Redesigning a nanobody against a HEPN domain protein

The target was a HEPN domain protein from Desulfurococcaceae: MSMEYVDLLRSRAKRYLESALNNLLSNRFDVAIVEAEIASQLALKALIAKIGFEPPRTHMVRQLFSFIIDNRLLPENMLNIIRNYVKKNREKLIILERARIVGQYGASDVDRDEAEIAVNTAREVLGVVEKLWEMVV

The starting nanobody, numbered sequentially like the target, was: QVQLQESGGGLVQAGGSLRLSCAASGYIDNIELMGWYRQAPGKEREFVAAIMDFGIIAYADSVKGRFTISRDNAKNTVYLQMNSLKPEDTAVYYCAAGRGLLGSFDYWGQGTQVTVSS

In silico complex, binder last:
């Protein structure tokens, strides 16, 4: 994967988070959670590509984290950052993973609390990616 | 625990510019989201612009391309550069700040009046 395409994936992840934040703050909660999920998976795929690997086809955020951990794609100190984050935030990550389906096809309106959790979790995922980005040569 | 102080409001002719500032003080260690809302008389408070970590910025559609939000982390201050002002932009502008993981605003300033005359 070219470095230009890696940078494009990273830029798209930021754009989706910006859109998710706008939709959250404009009370469009169903759209906000969909975009939060997209931002998170693109950020992790961009990191995997930056490391030099083809991102797996899954959209599941925890599966993308597990891909990095299980294949030991980073030094152990960086893997521990990911392990600690995932362990602490399992329930929020499950909410985030479901957000695309819930926001598009859910039978009930998305409330503010759900949207805040999803957008904040996406922000945290991008934060983990950004921290590791600076550490990867 | 967090105090927000707006400045820079005033009267300006249509097409003009103003720059709002909002300084945060107090217990600010976990302030990760800052932004601006506005409220015209008889209307609900509406989102204008927000800025968070990693350069993530959001704008309301009505101000996109005319307003620019920026942040000076050393001063714990957020700015709103307002260009090409219209009478519709007349409102009280409120600075807002949010902590951590929630993405919502916990703290609000007292507001500063912006009046745009024809």
């Amino acid at each position: 994967m070219s470095m230009e395409y890696v940078d494009l994936l990273r830029s798209r992840a930021k754009r989706y988070l910006e859109s998710a934040l706008n939709n959250l703050l404009s009370n469009r909660f169903d759209v906000a959670i969909v975009e939060a999920e997209i931002a998170s998976q693109l950020a992790l795929k961009a990191l995997i590509a930056k490391i030099g690997f083809e991102p797996p086809r899954t959209h599941m955020v925890r599966q993308l984290f597990s891909f990095i951990i299980d294949n030991r794609l980073l030094p152990e100190n960086m893997l521990n950052i990911i392990r600690n984050y995932v362990k602490k935030n399992r329930e929020k990550l499950i909410i985030l993973e479901r957000a695309r389906i819930v926001g598009q096809y859910g039978a009930s309106d998305v409330d503010r609390d759900e949207a805040e959790i999803a957008v904040n979790t996406a922000r945290e995922v991008l934060g983990v990616v950004e921290k590791l980005w600076e550490m990867v040569v | 625990q967090v105090q927000l102080q707006e400045s820079g409001g005033g009267l300006v002719q249509a097409g003009g510019s103003l720059r709002l500032s909002c300084a945060a003080s107090g217990y600010i260690d976990n302030i990760e989201l800052m932004g601006w809302y506005r409220q015209a008389p008889g209307k609900e408070r509406e989102f204008v612009a927000a800025i968070m970590d990693f350069g993530i910025i959001a704008y309301a559609d009505s101000v996109k391309g005319r307003f620019t939000i920026s942040r000076d982390n050393a001063k714990n201050t957020v700015y709103l550069q307002m260009n090409s002002l219209k009478p519709e932009d007349t409102a009280v502008y409120y600075c807002a700040a949010g902590r951590g993981l929630l993405g919502s605003f916990d703290y609000w300033g007292q507001g500063t009046q912006v009046t745009v005359s024809s």

All structures and binding outcomes here were computed predictions, not laboratory measurements.

The first step changed F to L at position 54, in the binder's CDR2 loop. With this change, predicted binding improved. Phenylalanine had touched the target's G127 and E130 and made a backbone hydrogen bond to K14. Leucine lost that bond but added L126, suggesting that a branched aliphatic side chain fitted this patch better. Elsewhere, the binder's L102 gained contact with the target's E116. This design became the template, the base for further changes.

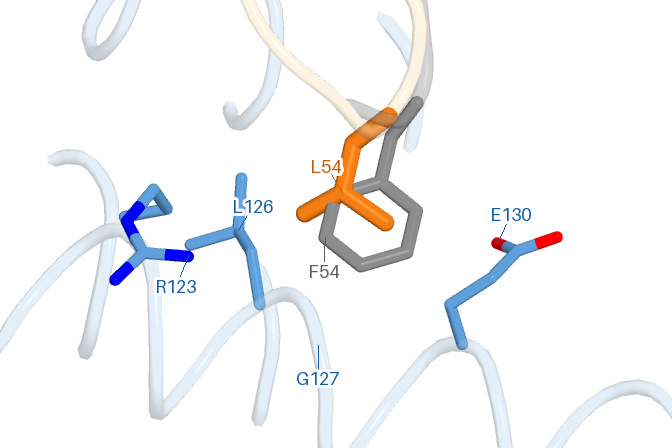
F to L at position 54, with the old side chain in gray, the new one in orange and the target's R123, L126, G127 and E130 in blue. Only one of the repeated predictions is pictured each time, with dashes for its possible hydrogen bonds; the description keeps to bonds found in a majority of the models.

Next came D to N at position 53 in CDR2, which amounted to a downgrade in predicted binding. Aspartate had formed a salt bridge with the target's R123, whereas asparagine only grazed it. The two are nearly the same size, so the missing negative charge was the likely cause. The template kept D53.

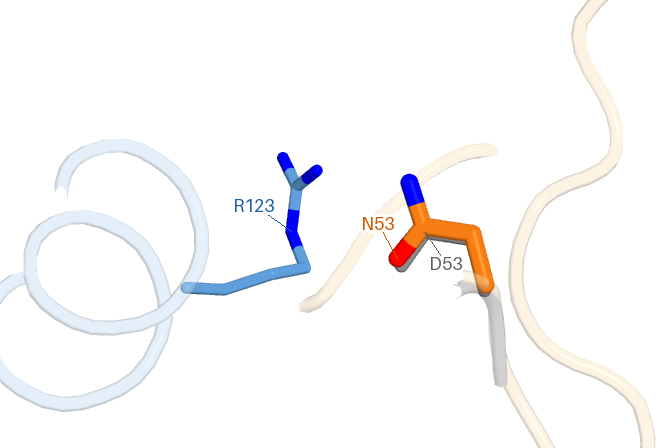
D to N at position 53, beside the target's R123.

The third step combined E to Y at position 32 in CDR1 with L to Y at position 102 and S to R at position 104 in CDR3. The binder was now predicted to bind less readily. Y32 lay against the target's R123 without glutamate's salt bridge, and Y102 kept the target's I117 but lost E116. R104 replaced a hydrogen bond to E116 with salt bridges to the target's D113 and E116, while the binder's nearby L101 and G103 lost contacts. No single change could be blamed, and none was kept.

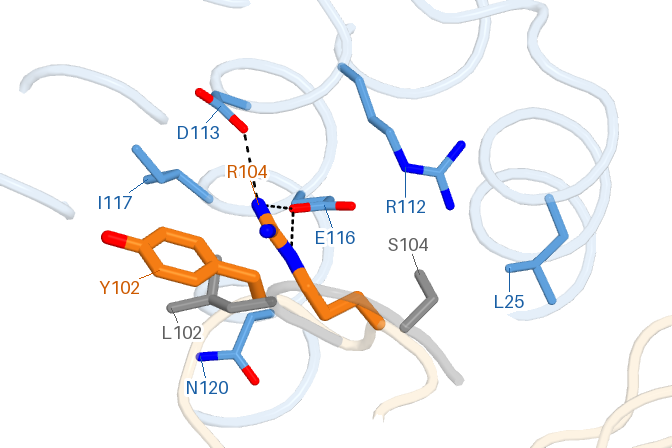
S to R at position 104 and L to Y at position 102, with target residues including D113, E116 and I117.

With I to V at position 56 in CDR2, modelled binding weakened. Isoleucine had rested against K14, L17 and E18 on a target helix. Valine, one carbon shorter, no longer reached K14, so the extra length probably mattered. I56 stayed.

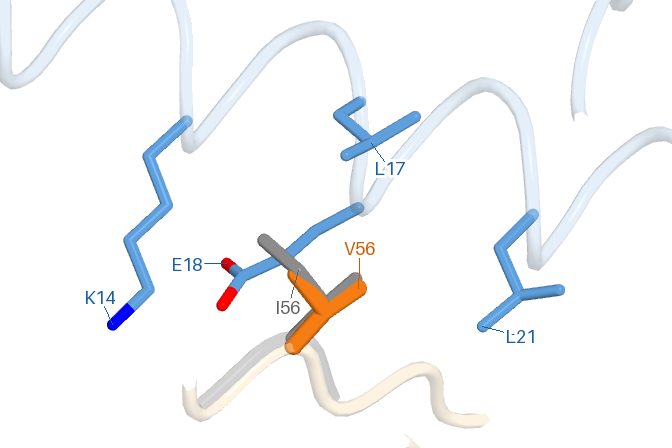
I to V at position 56, near the target's K14, L17, E18 and L21.

Changing L to Y at position 54 was a predicted downgrade. Tyrosine still met the target's G127 and E130 but lost L126, and the binder's G103 lost its backbone hydrogen bond to the target's E116. Both aromatic residues had now missed L126 and fared worse than leucine, hinting that this hydrophobic contact was useful. The template kept L54.

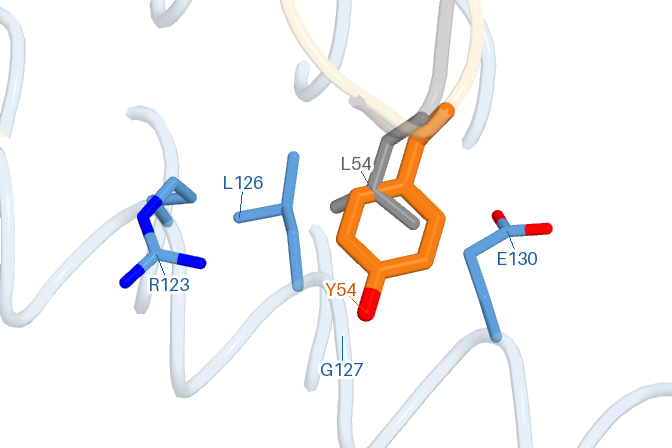
L to Y at position 54, near the target's R123, L126, G127 and E130.

After L to F at position 33 in CDR1, the binder was expected to bind less readily. Leucine had only brushed the target's L21, while phenylalanine settled against L25. Meanwhile, the binder's I57 lost its backbone hydrogen bond to the target's E18. The larger ring may have gained its contact by disturbing the fit nearby, and it was dropped.

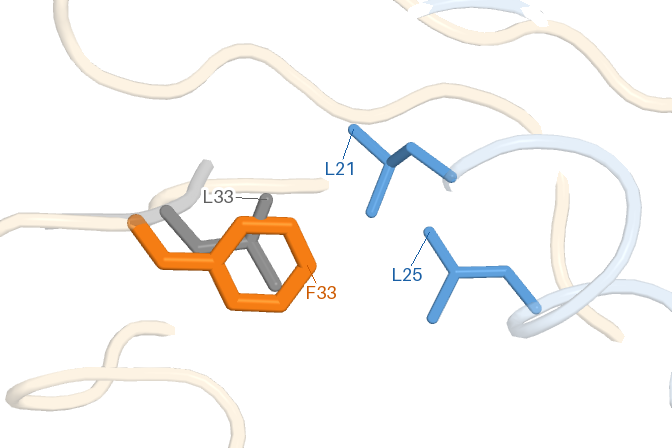
L to F at position 33, with the target's L21 and L25.

With Y to R at position 59 in CDR2, predicted binding held steady. Both residues made a hydrogen bond to the target's N22 through the backbone, which probably explained why such different side chains were interchangeable. The template retained Y59.

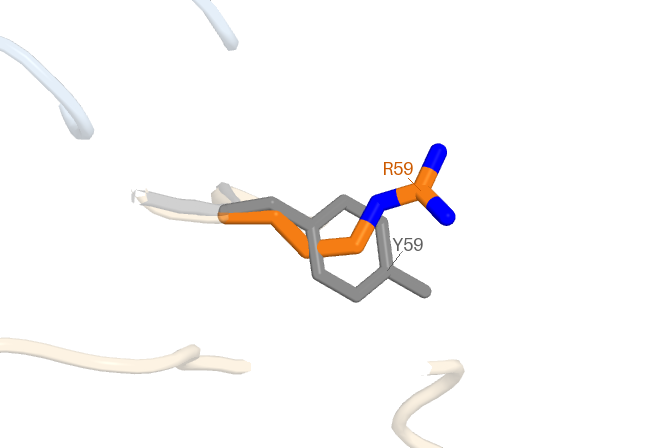
Y to R at position 59, with no target residue close enough to draw.

The next step made three changes: A to P at position 50 in CDR2, and L to Q at position 101 and L to G at position 102 in CDR3. Together they were a downgrade to computed binding. Proline made firmer contact with the target's L25 than alanine had. But L101 had leaned on the target's V119 and N120, and L102 on E116 and I117, and their replacements only skimmed the surface. The hydrogen bond from the binder's I57 to E18 also disappeared. Losing the leucines' nonpolar bulk was a plausible cause, though not an isolated one. The set was discarded.

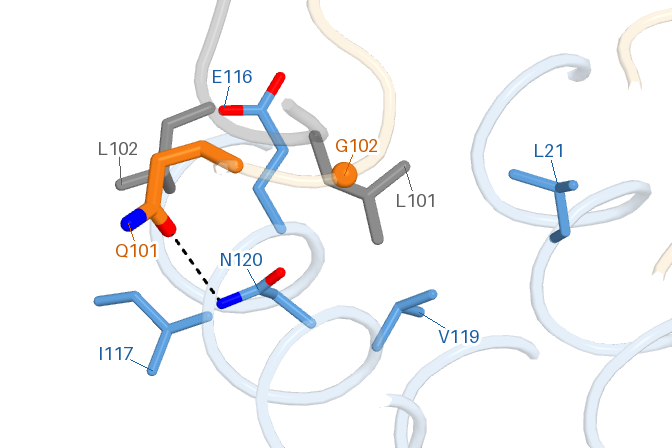
L to Q at position 101 and L to G at position 102, with target residues including E116, I117, V119 and N120.

Given E to V at position 32, the binder was predicted to bind more readily. Glutamate's salt bridge to the target's R123 vanished, and valine made no lasting contact of its own. Other binder residues gained, however: L33 met the target's L21, M52 reached L17, and D53 sat more closely against R123. Perhaps a second acid beside R123 had been unnecessary, and removing it let the neighbors settle. The gain came despite the loss of I57's hydrogen bond to the target's E18. V32 joined L54 in the template.

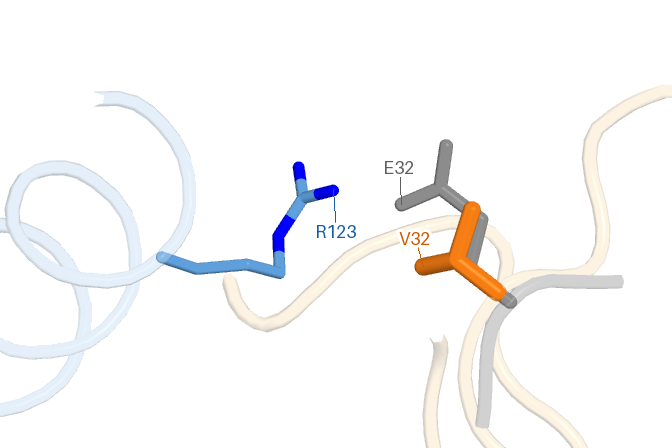
E to V at position 32, with the target's R123.

With M to I at position 52 in CDR2, modelled binding weakened. Methionine had spanned the target's L17, L21 and R123. Isoleucine lost L17, and the closer contacts just gained by the binder's L33 and D53 went too. A long, flexible side chain seemed to suit this spot better than one branched near the backbone, and M52 stayed.

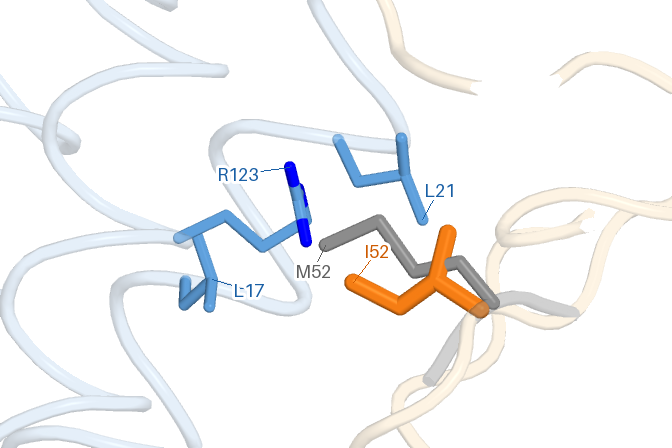
M to I at position 52, among the target's L17, L21 and R123.

Changing D to H at position 53 counted as a predicted downgrade. Histidine had no consistent contact in place of the salt bridge to the target's R123. The binder's M52 also lost the target's L17, and L54 lost G127. As with asparagine, the result pointed to a need for negative charge here, and the template kept aspartate.

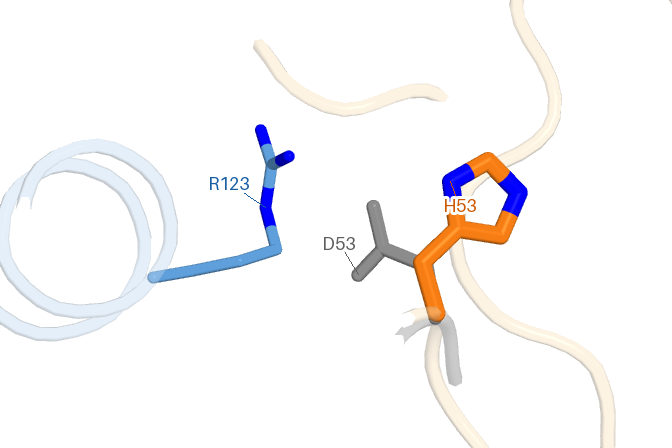
D to H at position 53, with the target's R123.

After I to F at position 56, the binder was predicted to bind far less readily. Phenylalanine touched the same target residues as isoleucine, K14, L17 and E18, and I57's hydrogen bond to E18 even returned. The losses lay further away, where the binder's L33, D53 and L54 eased off the target's L21, R123 and L126, respectively. The bulky ring may have propped the surfaces apart. It was not kept.

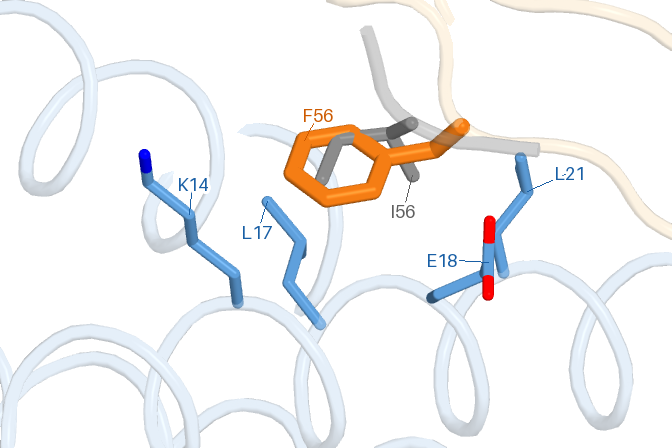
I to F at position 56, near the target's K14, L17, E18 and L21.

With L to Y at position 33, I to V at position 57 and L to F at position 101, one change in each CDR, computed binding weakened sharply. Y33 met the target's L21 as leucine had, and V57 grazed E18 as isoleucine had. F101 gave up leucine's hold on the target's V119 and N120. These modest differences did not explain so large a drop, and the template stood.

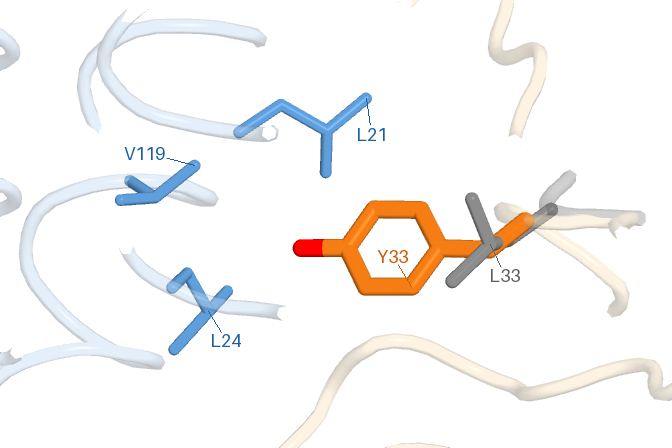
L to Y at position 33, with the target's L21, L24 and V119.

Another step joined I to T at position 57 in CDR2 with G to P at position 103 and S to L at position 104 in CDR3. The set was an upgrade to predicted binding. Threonine, which carries a hydroxyl, made a hydrogen bond to the target's E18, where isoleucine had made only glancing contact. Proline lost glycine's backbone hydrogen bond to the target's E116, though it may have stiffened the loop. Serine had also hydrogen bonded to E116; leucine did so through its backbone while laying its nonpolar side chain against the target's L24 and E116. The credit could not be divided, and all three entered the template.

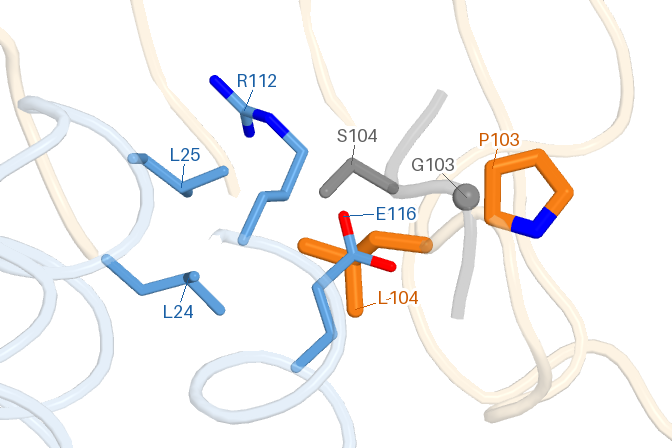
S to L at position 104 and G to P at position 103, near the target's L24, L25, R112 and E116.

Carrying L to F at position 33, G to E at position 100 and L to I at position 101, the binder was expected to bind less readily. F33 touched the target's R123, where leucine had brushed L21. In CDR3, E100 lost glycine's backbone hydrogen bond to the target's N120, and I101 lost a faint contact with E116. The binder's L102 also let go of the target's D113, and L104 lost its bond to E116. This step alone could not separate the causes, and nothing was carried forward.

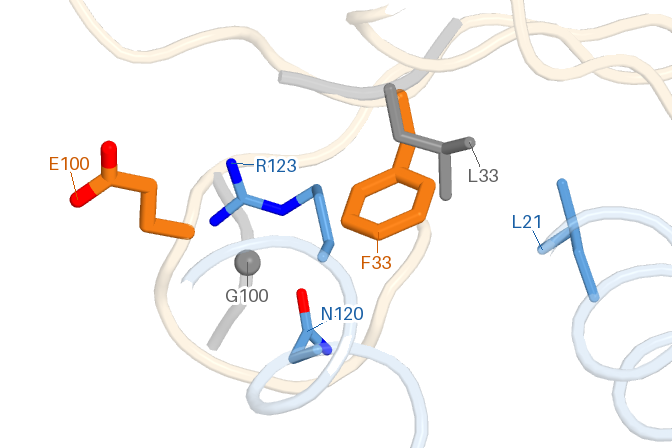
G to E at position 100 and L to F at position 33, with the target's L21, N120 and R123.

With G to E at position 100 alone, predicted binding weakened. The backbone hydrogen bond to the target's N120 disappeared again, and a new contact between the binder's L101 and N120 did not make up for it. Glycine, lacking a side chain, probably let the loop approach closely enough to form that bond. G100 stayed.

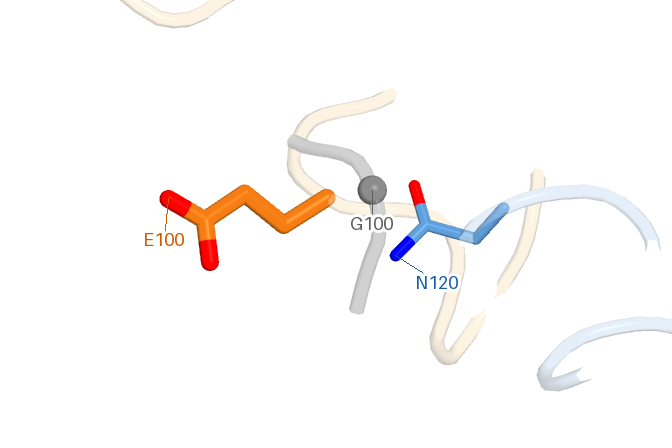
G to E at position 100, beside the target's N120.

On its own, L to I at position 101 was a neutral change for modelled binding. In this template leucine only skimmed the target's E116, so there seemed little to lose when isoleucine found no regular partner. The binder's L104 picked up the target's L25, but the template kept L101.

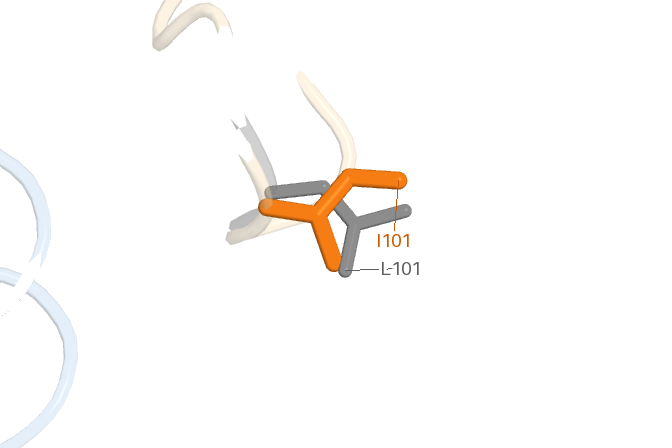
L to I at position 101, with no target residue near enough to show.

The next step changed D to E at position 53, I to G at position 56 and A to V at position 58, all in CDR2. The binder was now predicted to bind far less readily. Previously, D53 had paired with the target's R123, I56 had covered K14, L17 and E18, and A58 had nestled against L21 and N22. The variant could not be placed reliably on the target, so its contacts were unknown. A longer acid, a missing side chain or crowding at position 58 could each have contributed. None was kept.

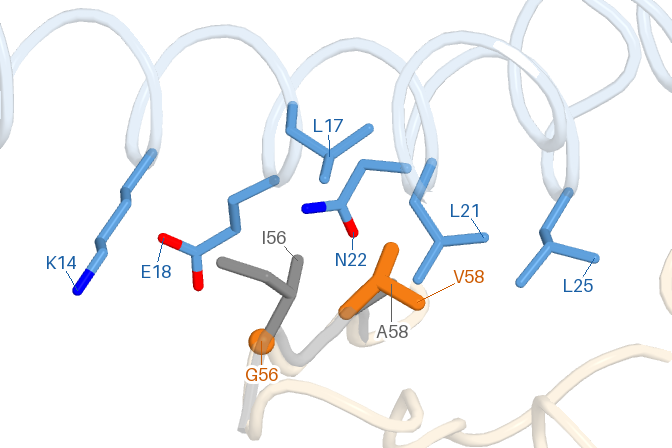
A to V at position 58 and I to G at position 56, laid onto the template's pose beside the target's K14, L17, E18, L21, N22 and L25.

The best design carried E to V at position 32, F to L at position 54, I to T at position 57, G to P at position 103 and S to L at position 104. It was predicted to bind far better than the starting nanobody, with a confidently modelled interface.

Its sequence was: QVQLQESGGGLVQAGGSLRLSCAASGYIDNIVLMGWYRQAPGKEREFVAAIMDLGITAYADSVKGRFTISRDNAKNTVYLQMNSLKPEDTAVYYCAAGRGLLPLFDYWGQGTQVTVSS

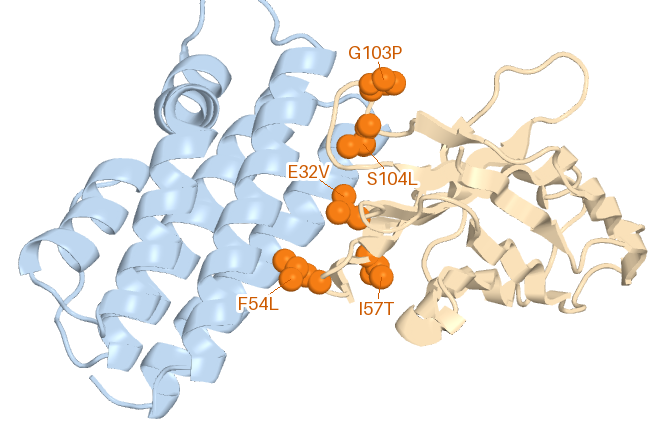
The whole final complex, with the target in pale blue, the binder in pale orange and the side chains that differ from the start as orange spheres.

The predictions favored a binder whose CDR2 fitted closely against the target's helices. That meant a flexible methionine at position 52 across L17, L21 and R123, an aspartate at 53 for the salt bridge to R123, a leucine at 54 against L126, and an isoleucine at 56 over K14, L17 and E18. The binder's T57 and the backbone of Y59 added hydrogen bonds to the target's E18 and N22. In CDR1, valine was preferred to glutamate at position 32, and in the final model it rested against R123.

In CDR3, the favored arrangement had glycine at position 100, bonded through its backbone to the target's N120, and leucines at 102 and 104 flanking a proline and covering the target's L24, D113, E116 and I117. Positions 102 to 104, like 57, were only changed in groups, so their individual worth remained uncertain. The binder's F47 and F105 both met the target's L25 but were never varied.

The predictions argued against removing the charge at position 53, branching at 52, shrinking or enlarging 56, putting glutamate at 100, and placing aromatic rings at 33 or 54. Overall, they favored well-sized nonpolar side chains around the pairing of the binder's D53 with the target's R123.